Scientist: The target is a PepSY domain-containing protein from Chloroflexota: MDPKTIKSISAQIYRQFPEMSGIAPKVRARPVPESQRAFKKPAAPTYLLNYQTKAALPEGKSISRWVRVVVDAQGKIIKITTSH

The starting minibinder is: SRERRQRRRLRAIARRIVRKLSDGGDVSDRELAALERAARGQRFVSRATLRAIRKYRRAIRRGGFSSPRARNRAVDALIEALFDLDDTLDAVDQ

Backbone model:
Amino acid sequence: MDPKTIKSISAQIYRQFPEMSGIAPKVRARPVPESQRAFKKPAAPTYLLNYQTKAALPEGKSISRWVRVVVDAQGKIIKITTSH
Amino acid sequence: SRERRQRRRLRAIARRIVRKLSDGGDVSDRELAALERAARGQRFVSRATLRAIRKYRRAIRRGGFSSPRARNRAVDALIEALFDLDDTLDAVDQ
């Protein structure tokens, strides 16, 4: 995925989730389901961006906060899922 | 279909475990056993995901982790595996 597209998506995410500001997402292409591979028209690729931050708890434990974003190849946000 | 219901059940179990771990909580071996059983019944679950679940279960059965840092690494690895699982199953259901 193009770095400029990731930067554009991240700017939108930072506006909606200020606690994620400055966090670089982990990016991966989403797998294509086996049933969709049999179609004459291949499915357009989608990507998952995972923004994650942590806060310390006693005894060295941590709380994880995360925002997971599904986007199309053009960087349009399809779905957002959060820890809250 | 039966397969879709099974995938939805697996996702629900995985999400519950991720939420507990994300909040700094603990997950029982009973919960992880249910996760592993549900995951073994699915053809889209990777070997790496099953290994991550089993590795975490072994640590819990041995009485936990040697240090907070070891626990945090194991928690992170399991959460990441379960994120991958959830994304894979979501894509299958599209």

Colleague: All structures and binding outcomes here are computed, not measured.

Scientist: The first candidate is R71M+D87R. Binder Arg71 lies against the target's like-charged Lys61, while Asp87 touches target Leu48 and forms a salt bridge with Arg30. What happens?

Colleague: Predicted affinity falls steeply, and the model finds no reliable binding arrangement. An arginine at 87 would face the target's own arginines, so repulsion is plausible, though R71M may contribute.

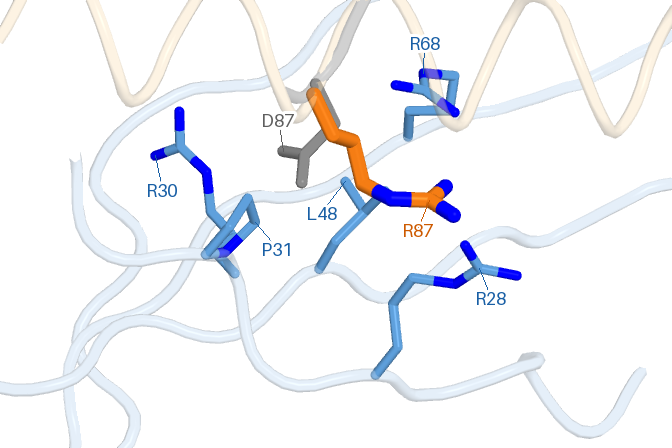
D87R, laid onto the earlier design's pose, near target Arg28, Arg30 and Arg68, with the old side chain gray, the new one orange and target residues blue. Each close-up shows one of several predicted models, with close polar atoms joined by dashes; a bond that most other predictions lack is treated as absent in the text.

Scientist: What about R19D+D90A+A91E? Binder Arg19 grazes target Ser83, Asp90 pairs with target Arg30 and Lys79, and Ala91 rests on target Pro33.

Colleague: That is predicted to be very damaging, again without a dependable pose. Losing the salt bridges of Asp90 may matter, but the three substitutions can't be separated.

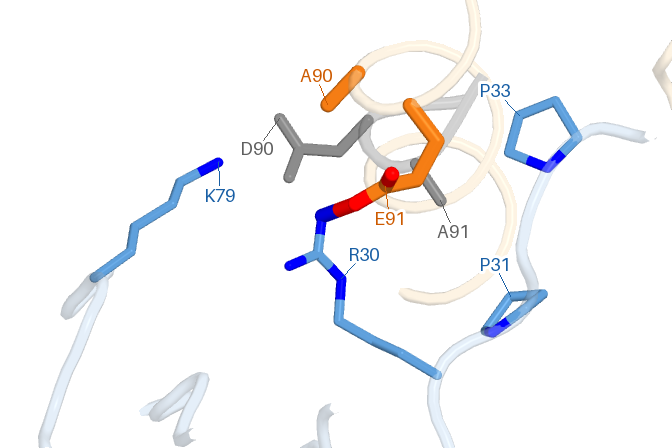
A91E and D90A with target Arg30, Pro33 and Lys79.

Scientist: And R11I+F44M+D87H? Binder Arg11 sits near the target's positive Lys79, Phe44 brushes target Glu34, and Asp87 has its bridge to Arg30.

Colleague: It is expected to hurt. Ile11 has no lasting contact, Met44 meets target Pro33, and His87 hydrogen-bonds to target Arg30 while touching Pro31 and Leu48. A largely neutral histidine may suit this positive patch less than a carboxylate does.

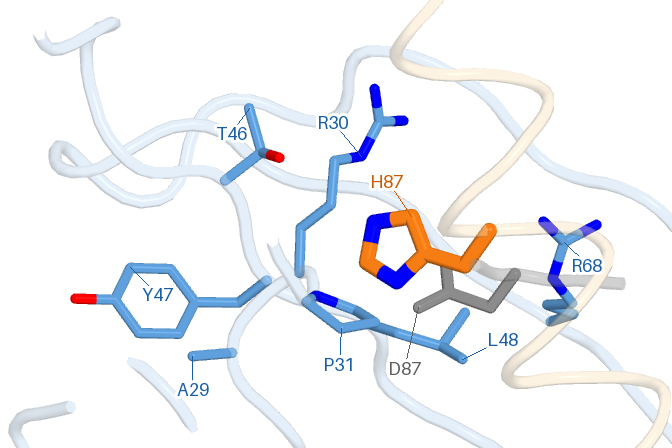
D87H with target Arg30, Pro31 and Leu48.

Scientist: Take V18I+D23N+L78F. In the binder's first helix, Val18 leans on target Trp66 and Asp23 pairs with target Arg65. Leu78 has no regular target contact.

Colleague: Predicted affinity is higher, so this becomes the incumbent. Ile18 stays on Trp66, Asn23 hydrogen-bonds to Arg65, and Phe78 remains off the interface. Binder Arg19 gains a hydrogen bond to the target's Thr82 backbone, and Asp87 switches from target Arg30 to Arg68. The larger hydrophobic residues may pack better, but no single substitution can take the credit.

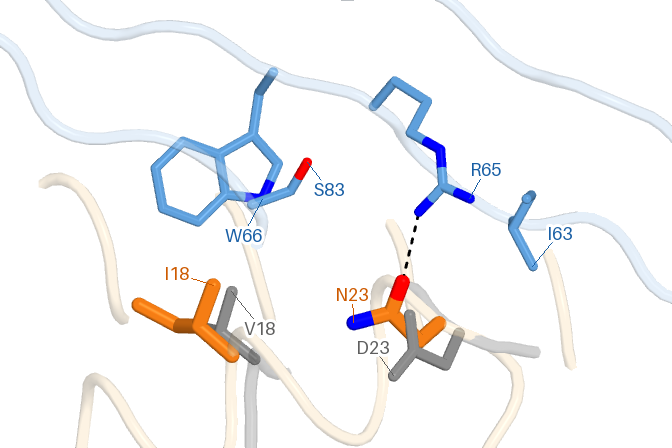
D23N and V18I with target Arg65 and Trp66.

Scientist: How does N23V+N72W compare? Binder Asn23 has that bond to Arg65, and Asn72 hydrogen-bonds to the backbone of target Gly60.

Colleague: By the model, it is less likely to bind. Val23 only skims the target, while Trp72 lies against target Lys54 and Gly60. Both hydrogen bonds disappear, and the added bulk apparently doesn't compensate.

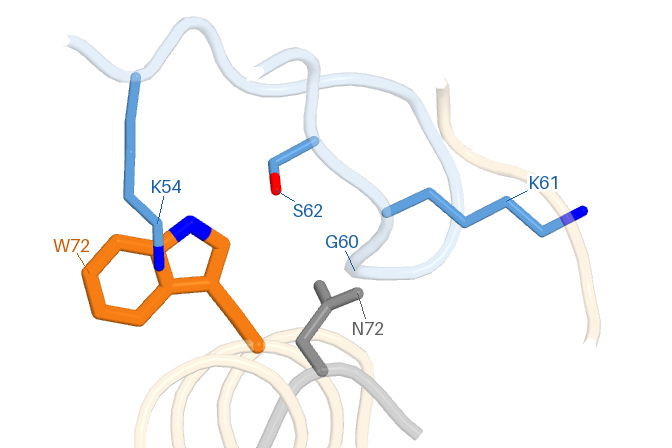
N72W with target Lys54 and Gly60.

Scientist: Then D86E+T88I, in the binder's fourth helix? Asp86 has no persistent partner, and Thr88 just reaches target Pro31.

Colleague: The pair is predicted to be tolerated, with little change, and the incumbent stays. Glu86 finds no partner either. Ile88 settles against Pro31, but binder Asp90 loses its bridge to target Arg30, so gains and losses may cancel.

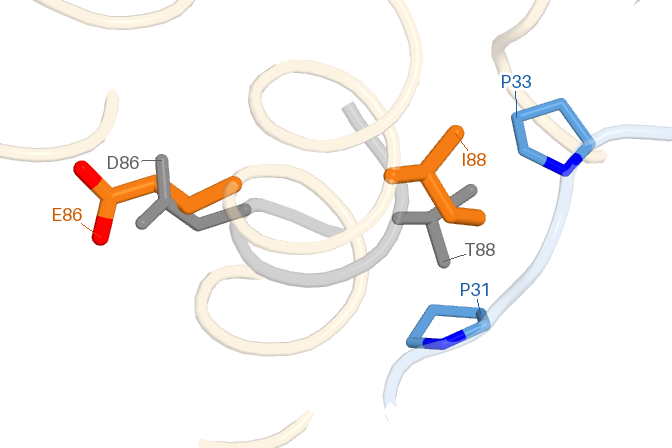
T88I and D86E with target Pro31 and Pro33.

Scientist: What does I18L+F44V+E80F do? In the incumbent, Ile18 touches target Trp66, Phe44 now rests on target Pro33, and Glu80 lightly contacts target Lys26 and Gln52.

Colleague: Predicted affinity is much lower. Leu18 keeps Trp66, Val44 loses Pro33, and Phe80 lies against target Lys26 and Asn50. Replacing an acid with a nonpolar ring in these polar, positive surroundings could be the cost.

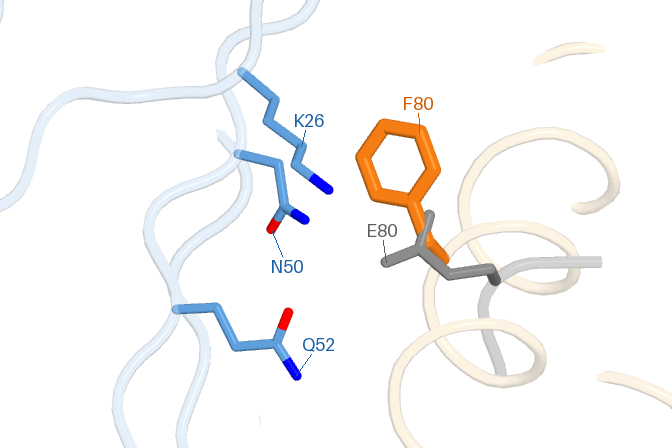
E80F with target Lys26, Asn50 and Gln52.

Scientist: Consider R19K+S22E+A91M. Binder Arg19 bonds to the target's Thr82 backbone and touches Ser83. Ser22 nestles against target Ser64, bonding backbone to backbone, and hydrogen-bonds to Trp66. Ala91 grazes target Arg30, Pro31 and Gln36.

Colleague: Predicted affinity decreases. Lys19 loses the Thr82 bond, and Glu22 keeps its backbone bond but no longer hydrogen-bonds to Trp66. Met91 touches target Arg30 and Pro33. Binder Ile18 and Asn23 also lose their contacts, suggesting that the first helix sits less well.

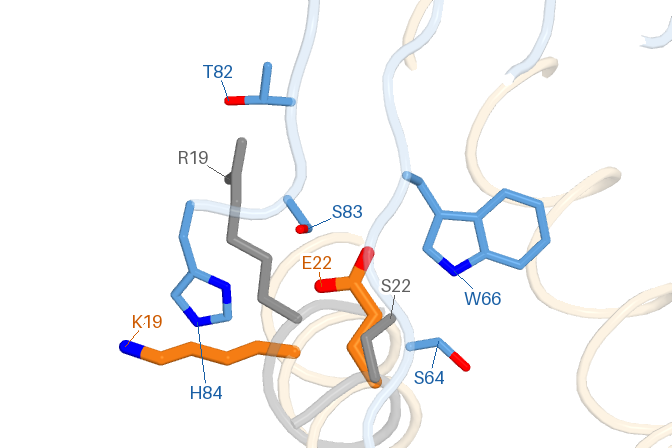
S22E and R19K with target Ser64, Trp66, Thr82 and His84.

Scientist: And F44E+N72E+F83D? Binder Phe44 touches target Pro33, Asn72 bonds to target Gly60, and Phe83 covers target Trp66 and Arg68.

Colleague: These are expected to hurt. The binder shifts, with Glu44 hydrogen-bonding to target Ser35, Glu72 pairing with target Lys54, and Asp83 with target Arg68. Position 83 no longer covers Trp66, however, and new salt bridges may be a poor exchange for that hydrophobic contact.

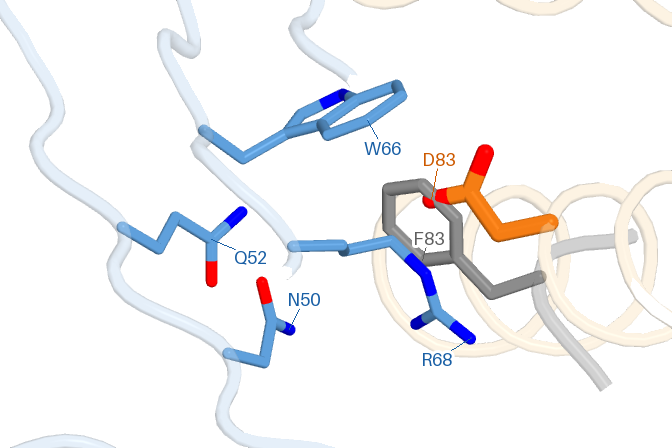
F83D with target Trp66 and Arg68.

Scientist: What of E80D+D84N? Binder Glu80 sits loosely by target Lys26 and Gln52, and Asp84 forms a salt bridge with target Arg28.

Colleague: The model makes binding far less likely. Asp80 takes over the Arg28 bridge, and Asn84 hydrogen-bonds to the same arginine. Further along, the binder loses contacts with target Ser64, Glu59 and Lys61. Even conservative changes here may disturb the fit, by shortening one acid and neutralizing another.

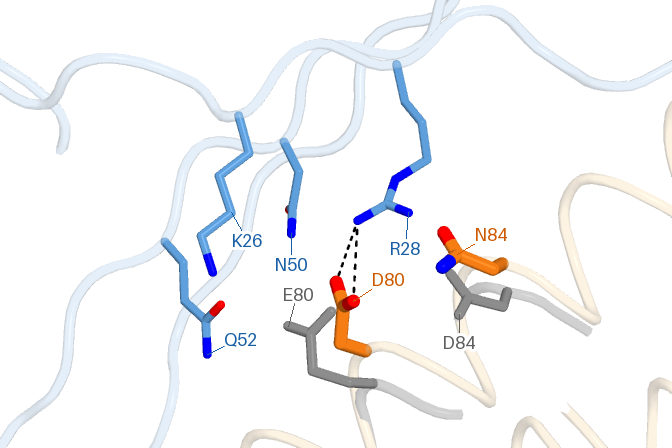
E80D and D84N with target Lys26, Arg28 and Gln52.

Scientist: How about R71E+E80Y+V92L? Binder Arg71 adjoins target Lys61, Glu80 is as before, and Val92 touches target Pro33 and bonds through its backbone to Gln36.

Colleague: Predicted affinity drops sharply, and the pose moves. Glu71 hardly reaches Lys61, so reversing the charge yields no salt bridge. Leu92 keeps only Pro33. Tyr80 lies across target Lys26, Asn50 and Gln52, hydrogen-bonding to the last, but its bulk may displace the helix.

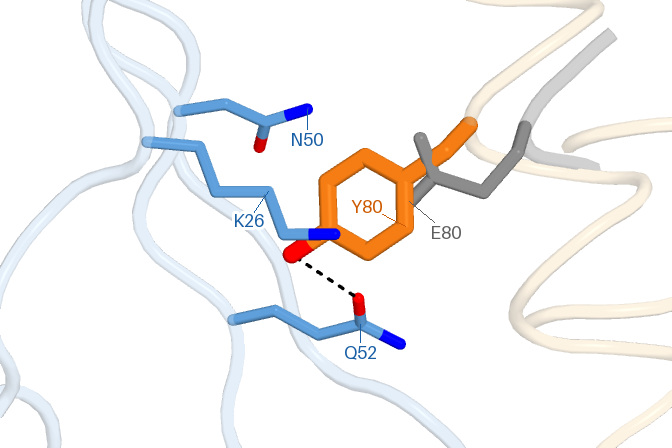
E80Y with target Lys26, Asn50 and Gln52.

Scientist: And F44I+F83M? Phe44, in a binder loop, rests on target Pro33, and Phe83 on target Trp66 and Arg68.

Colleague: This is predicted to be advantageous and becomes the incumbent. Ile44 comes away from the target. Met83 keeps both partners and adds a backbone hydrogen bond to Arg68. In the shifted pose, binder Arg15 replaces Arg19 at target Thr82, Ile18 moves from target Trp66 to Ser83, and Asp76 bonds to target Gln52. The new seating may explain the gain, and either substitution could cause it.

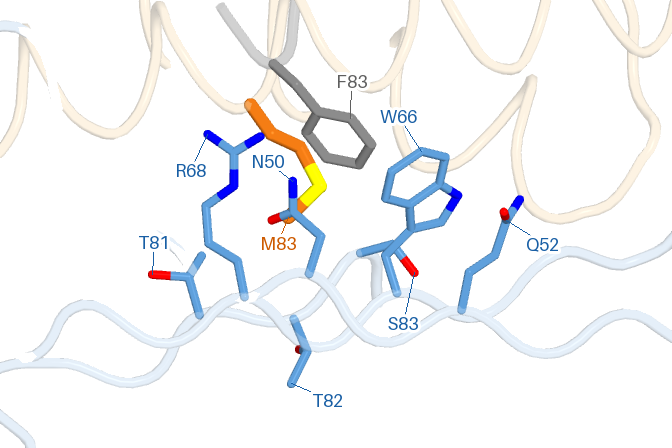
F83M with target Trp66, Arg68 and Thr81.

Scientist: What follows from P68Y+E80I? Binder Pro68 touches target Gly60, while Glu80 now pairs with target Arg28 and lies against Trp66.

Colleague: It is expected to hurt badly. Tyr68 spreads over target Glu59, Gly60 and Lys61, and Ile80 touches target Lys26 and Gln52. The binder shifts and loses its new contacts with Thr82, Ser83 and the Gln52 hydrogen bond. Giving up the salt bridge at 80 is a likely contributor.

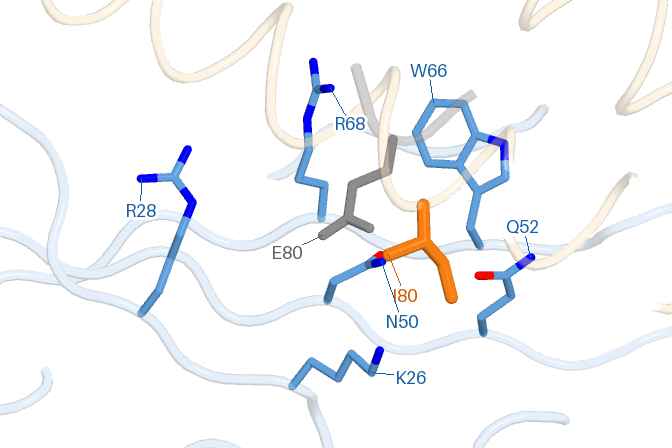
E80I with target Lys26, Arg28, Gln52 and Trp66.

Scientist: Then I44E+M83W? Binder Ile44 is clear of the target, and Met83 sits on target Trp66 and Arg68, with its backbone bond to the latter.

Colleague: Predicted affinity is far lower. Glu44 bonds to the backbone of target Glu34. Trp83 extends to target Thr81, Thr82 and Ser83, but the backbone bond goes, as do the contacts of binder Arg15 and Ile18 and the Glu80 bridge. Tryptophan may crowd its neighbours, though Glu44 could share the blame.

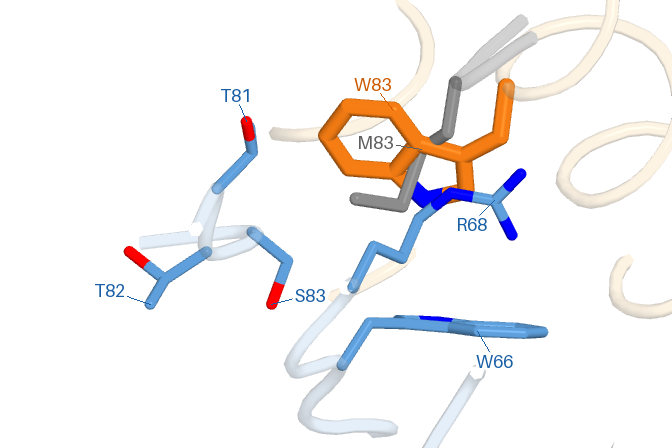
M83W with target Trp66, Arg68, Thr81, Thr82 and Ser83.

Scientist: What about A48D+R62K+M83F? Ala48 and Arg62, in the binder's third helix, make no lasting target contact, and Met83 is as just described.

Colleague: That candidate is less likely to bind, by the model. Asp48 and Lys62 stay off the target. Phe83 touches Trp66 and Arg68 without the backbone bond, and binder Ile18 and Arg19 return to their earlier partners. The earlier seating seems to return, but the contacts don't reveal which substitution drives it.

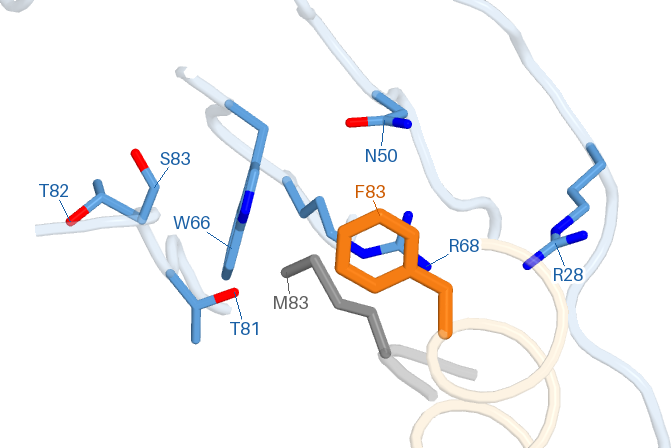
M83F with target Trp66, Arg68 and Thr82.

Scientist: And D76Y+V92Q? Binder Asp76 hydrogen-bonds to target Gln52, pairs with Lys54 and touches Trp66. Val92 just brushes target Gln36.

Colleague: The prediction is heavy damage. Tyr76 bonds to Gln52 and lies against Lys54 but cannot form a salt bridge. Gln92 reaches target Pro33 and the Glu34 backbone. The pose shifts, and binder Ile79 leaves Trp66, so a small acid probably suits position 76 better.

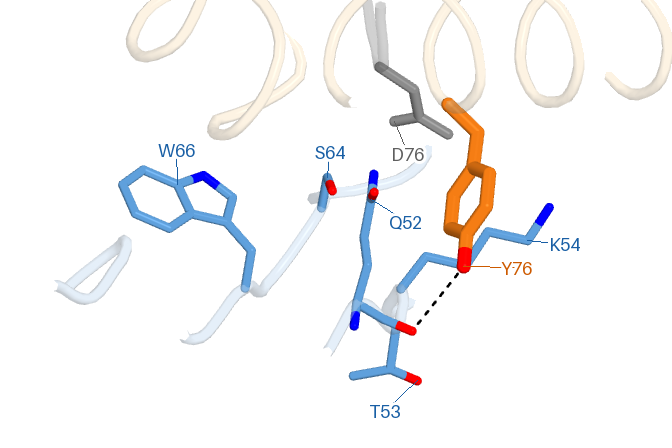
D76Y with target Gln52, Lys54 and Trp66.

Scientist: How does S22E+E80K fare? Binder Ser22 shares a backbone hydrogen bond with target Ser64, and Glu80 contacts target Arg28 and Trp66.

Colleague: Predicted affinity decreases greatly, and no trustworthy complex emerges. Lys80 would put a positive charge beside Arg28, while Glu22 may be too large so close to the target's strand.

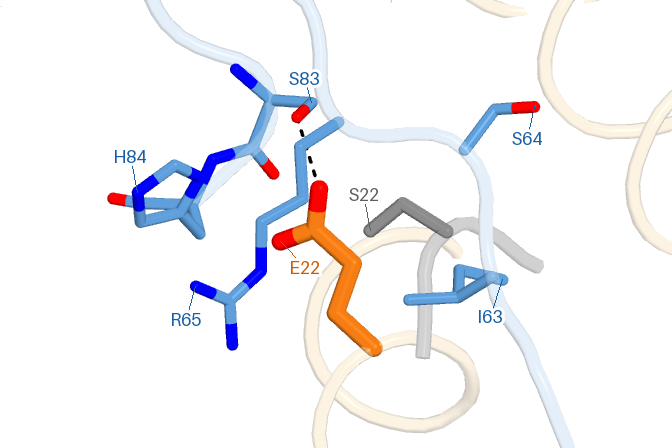
S22E with target Ile63, Ser64 and Arg65.

Scientist: What about Q42L+M83F? Gln42, in a binder loop, has no regular target contact, and Met83 still holds target Trp66 and Arg68.

Colleague: It is expected to help, making it the incumbent. Leu42 stays off the target. Phe83 gives up the backbone bond but spans target Trp66, Arg68, Thr81, Thr82 and Ser83, with the surrounding contacts preserved. The ring may fill this site well when the binder keeps its seating. Since M83F also appeared in a losing candidate, its companions evidently matter, and Leu42 may act indirectly.

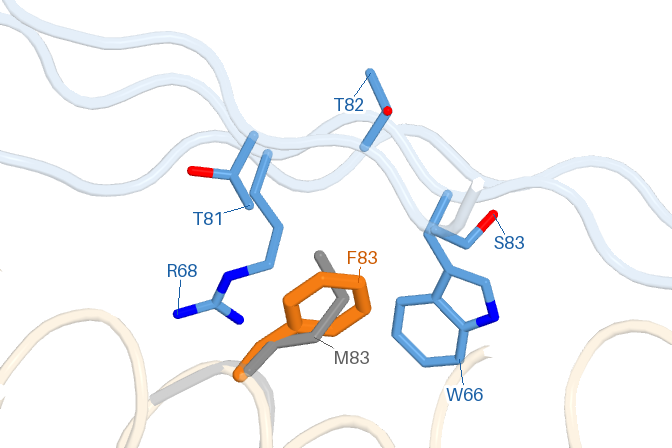
M83F with target Trp66, Arg68, Thr81, Thr82 and Ser83.

Scientist: And A77E+D86E? Binder Ala77 has no stable target partner, and Asp86 grazes target Thr81.

Colleague: Predicted affinity is much lower. Neither glutamate engages the target, yet the pose shifts, and binder Asp76 loses its contacts with target Gln52 and Trp66. D86E was tolerated earlier, which casts suspicion on A77E, although the background differed. The contacts give no direct explanation.

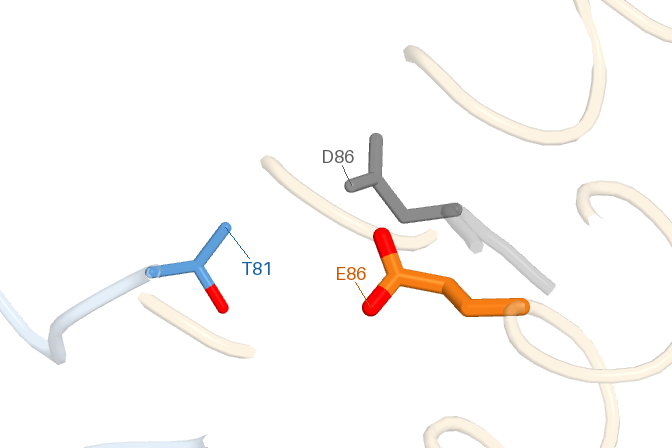
D86E with target Thr81.

Scientist: Which design is best overall?

Colleague: The one from Q42L+M83F, with far higher predicted affinity than the start and a confidently modelled interface. It carries V18I+D23N+Q42L+F44I+L78F, with position 83 back to phenylalanine: SRERRQRRRLRAIARRIIRKLSNGGDVSDRELAALERAARGLRIVSRATLRAIRKYRRAIRRGGFSSPRARNRAVDAFIEALFDLDDTLDAVDQ

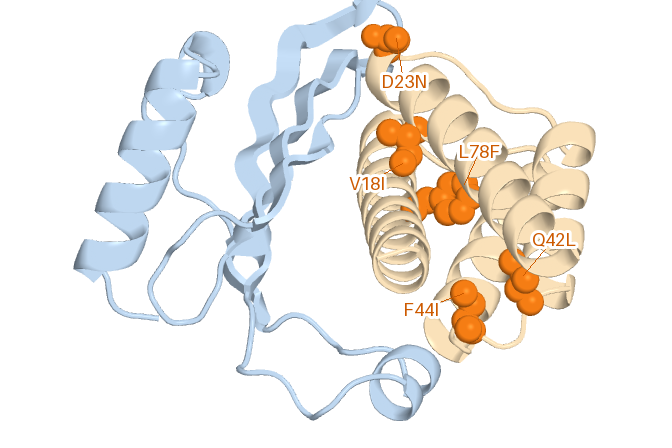
The whole final complex, with the target pale blue, the binder pale orange and side chains that differ from the start as orange spheres.

Scientist: So what does this target want from a binder?

Colleague: The predictions favor acids along the fourth helix, facing the target's positive residues: binder Asp76 with Lys54, Glu80 with Arg28, Asp84 with Arg28 and Arg68, Asp87 with Arg30 and Lys79, and Asp90 with Lys79. Among them, they favor hydrophobic cover for target Trp66, from binder Ile79 and phenylalanine or methionine at 83. Alongside, binder Ile18 rests on target Ser83, small Ser22 and Gly24 bond to the backbones of target Ser64 and Ser62, and Asp26 pairs with target Lys61.

They disfavor removing or reversing the fourth helix's interface charges, especially at 80, where every replacement came in a candidate predicted to be far worse. They also disfavor aspartate or tryptophan at 83 and glutamate at 22. Substitutions always came in groups, so each of these preferences is an inference.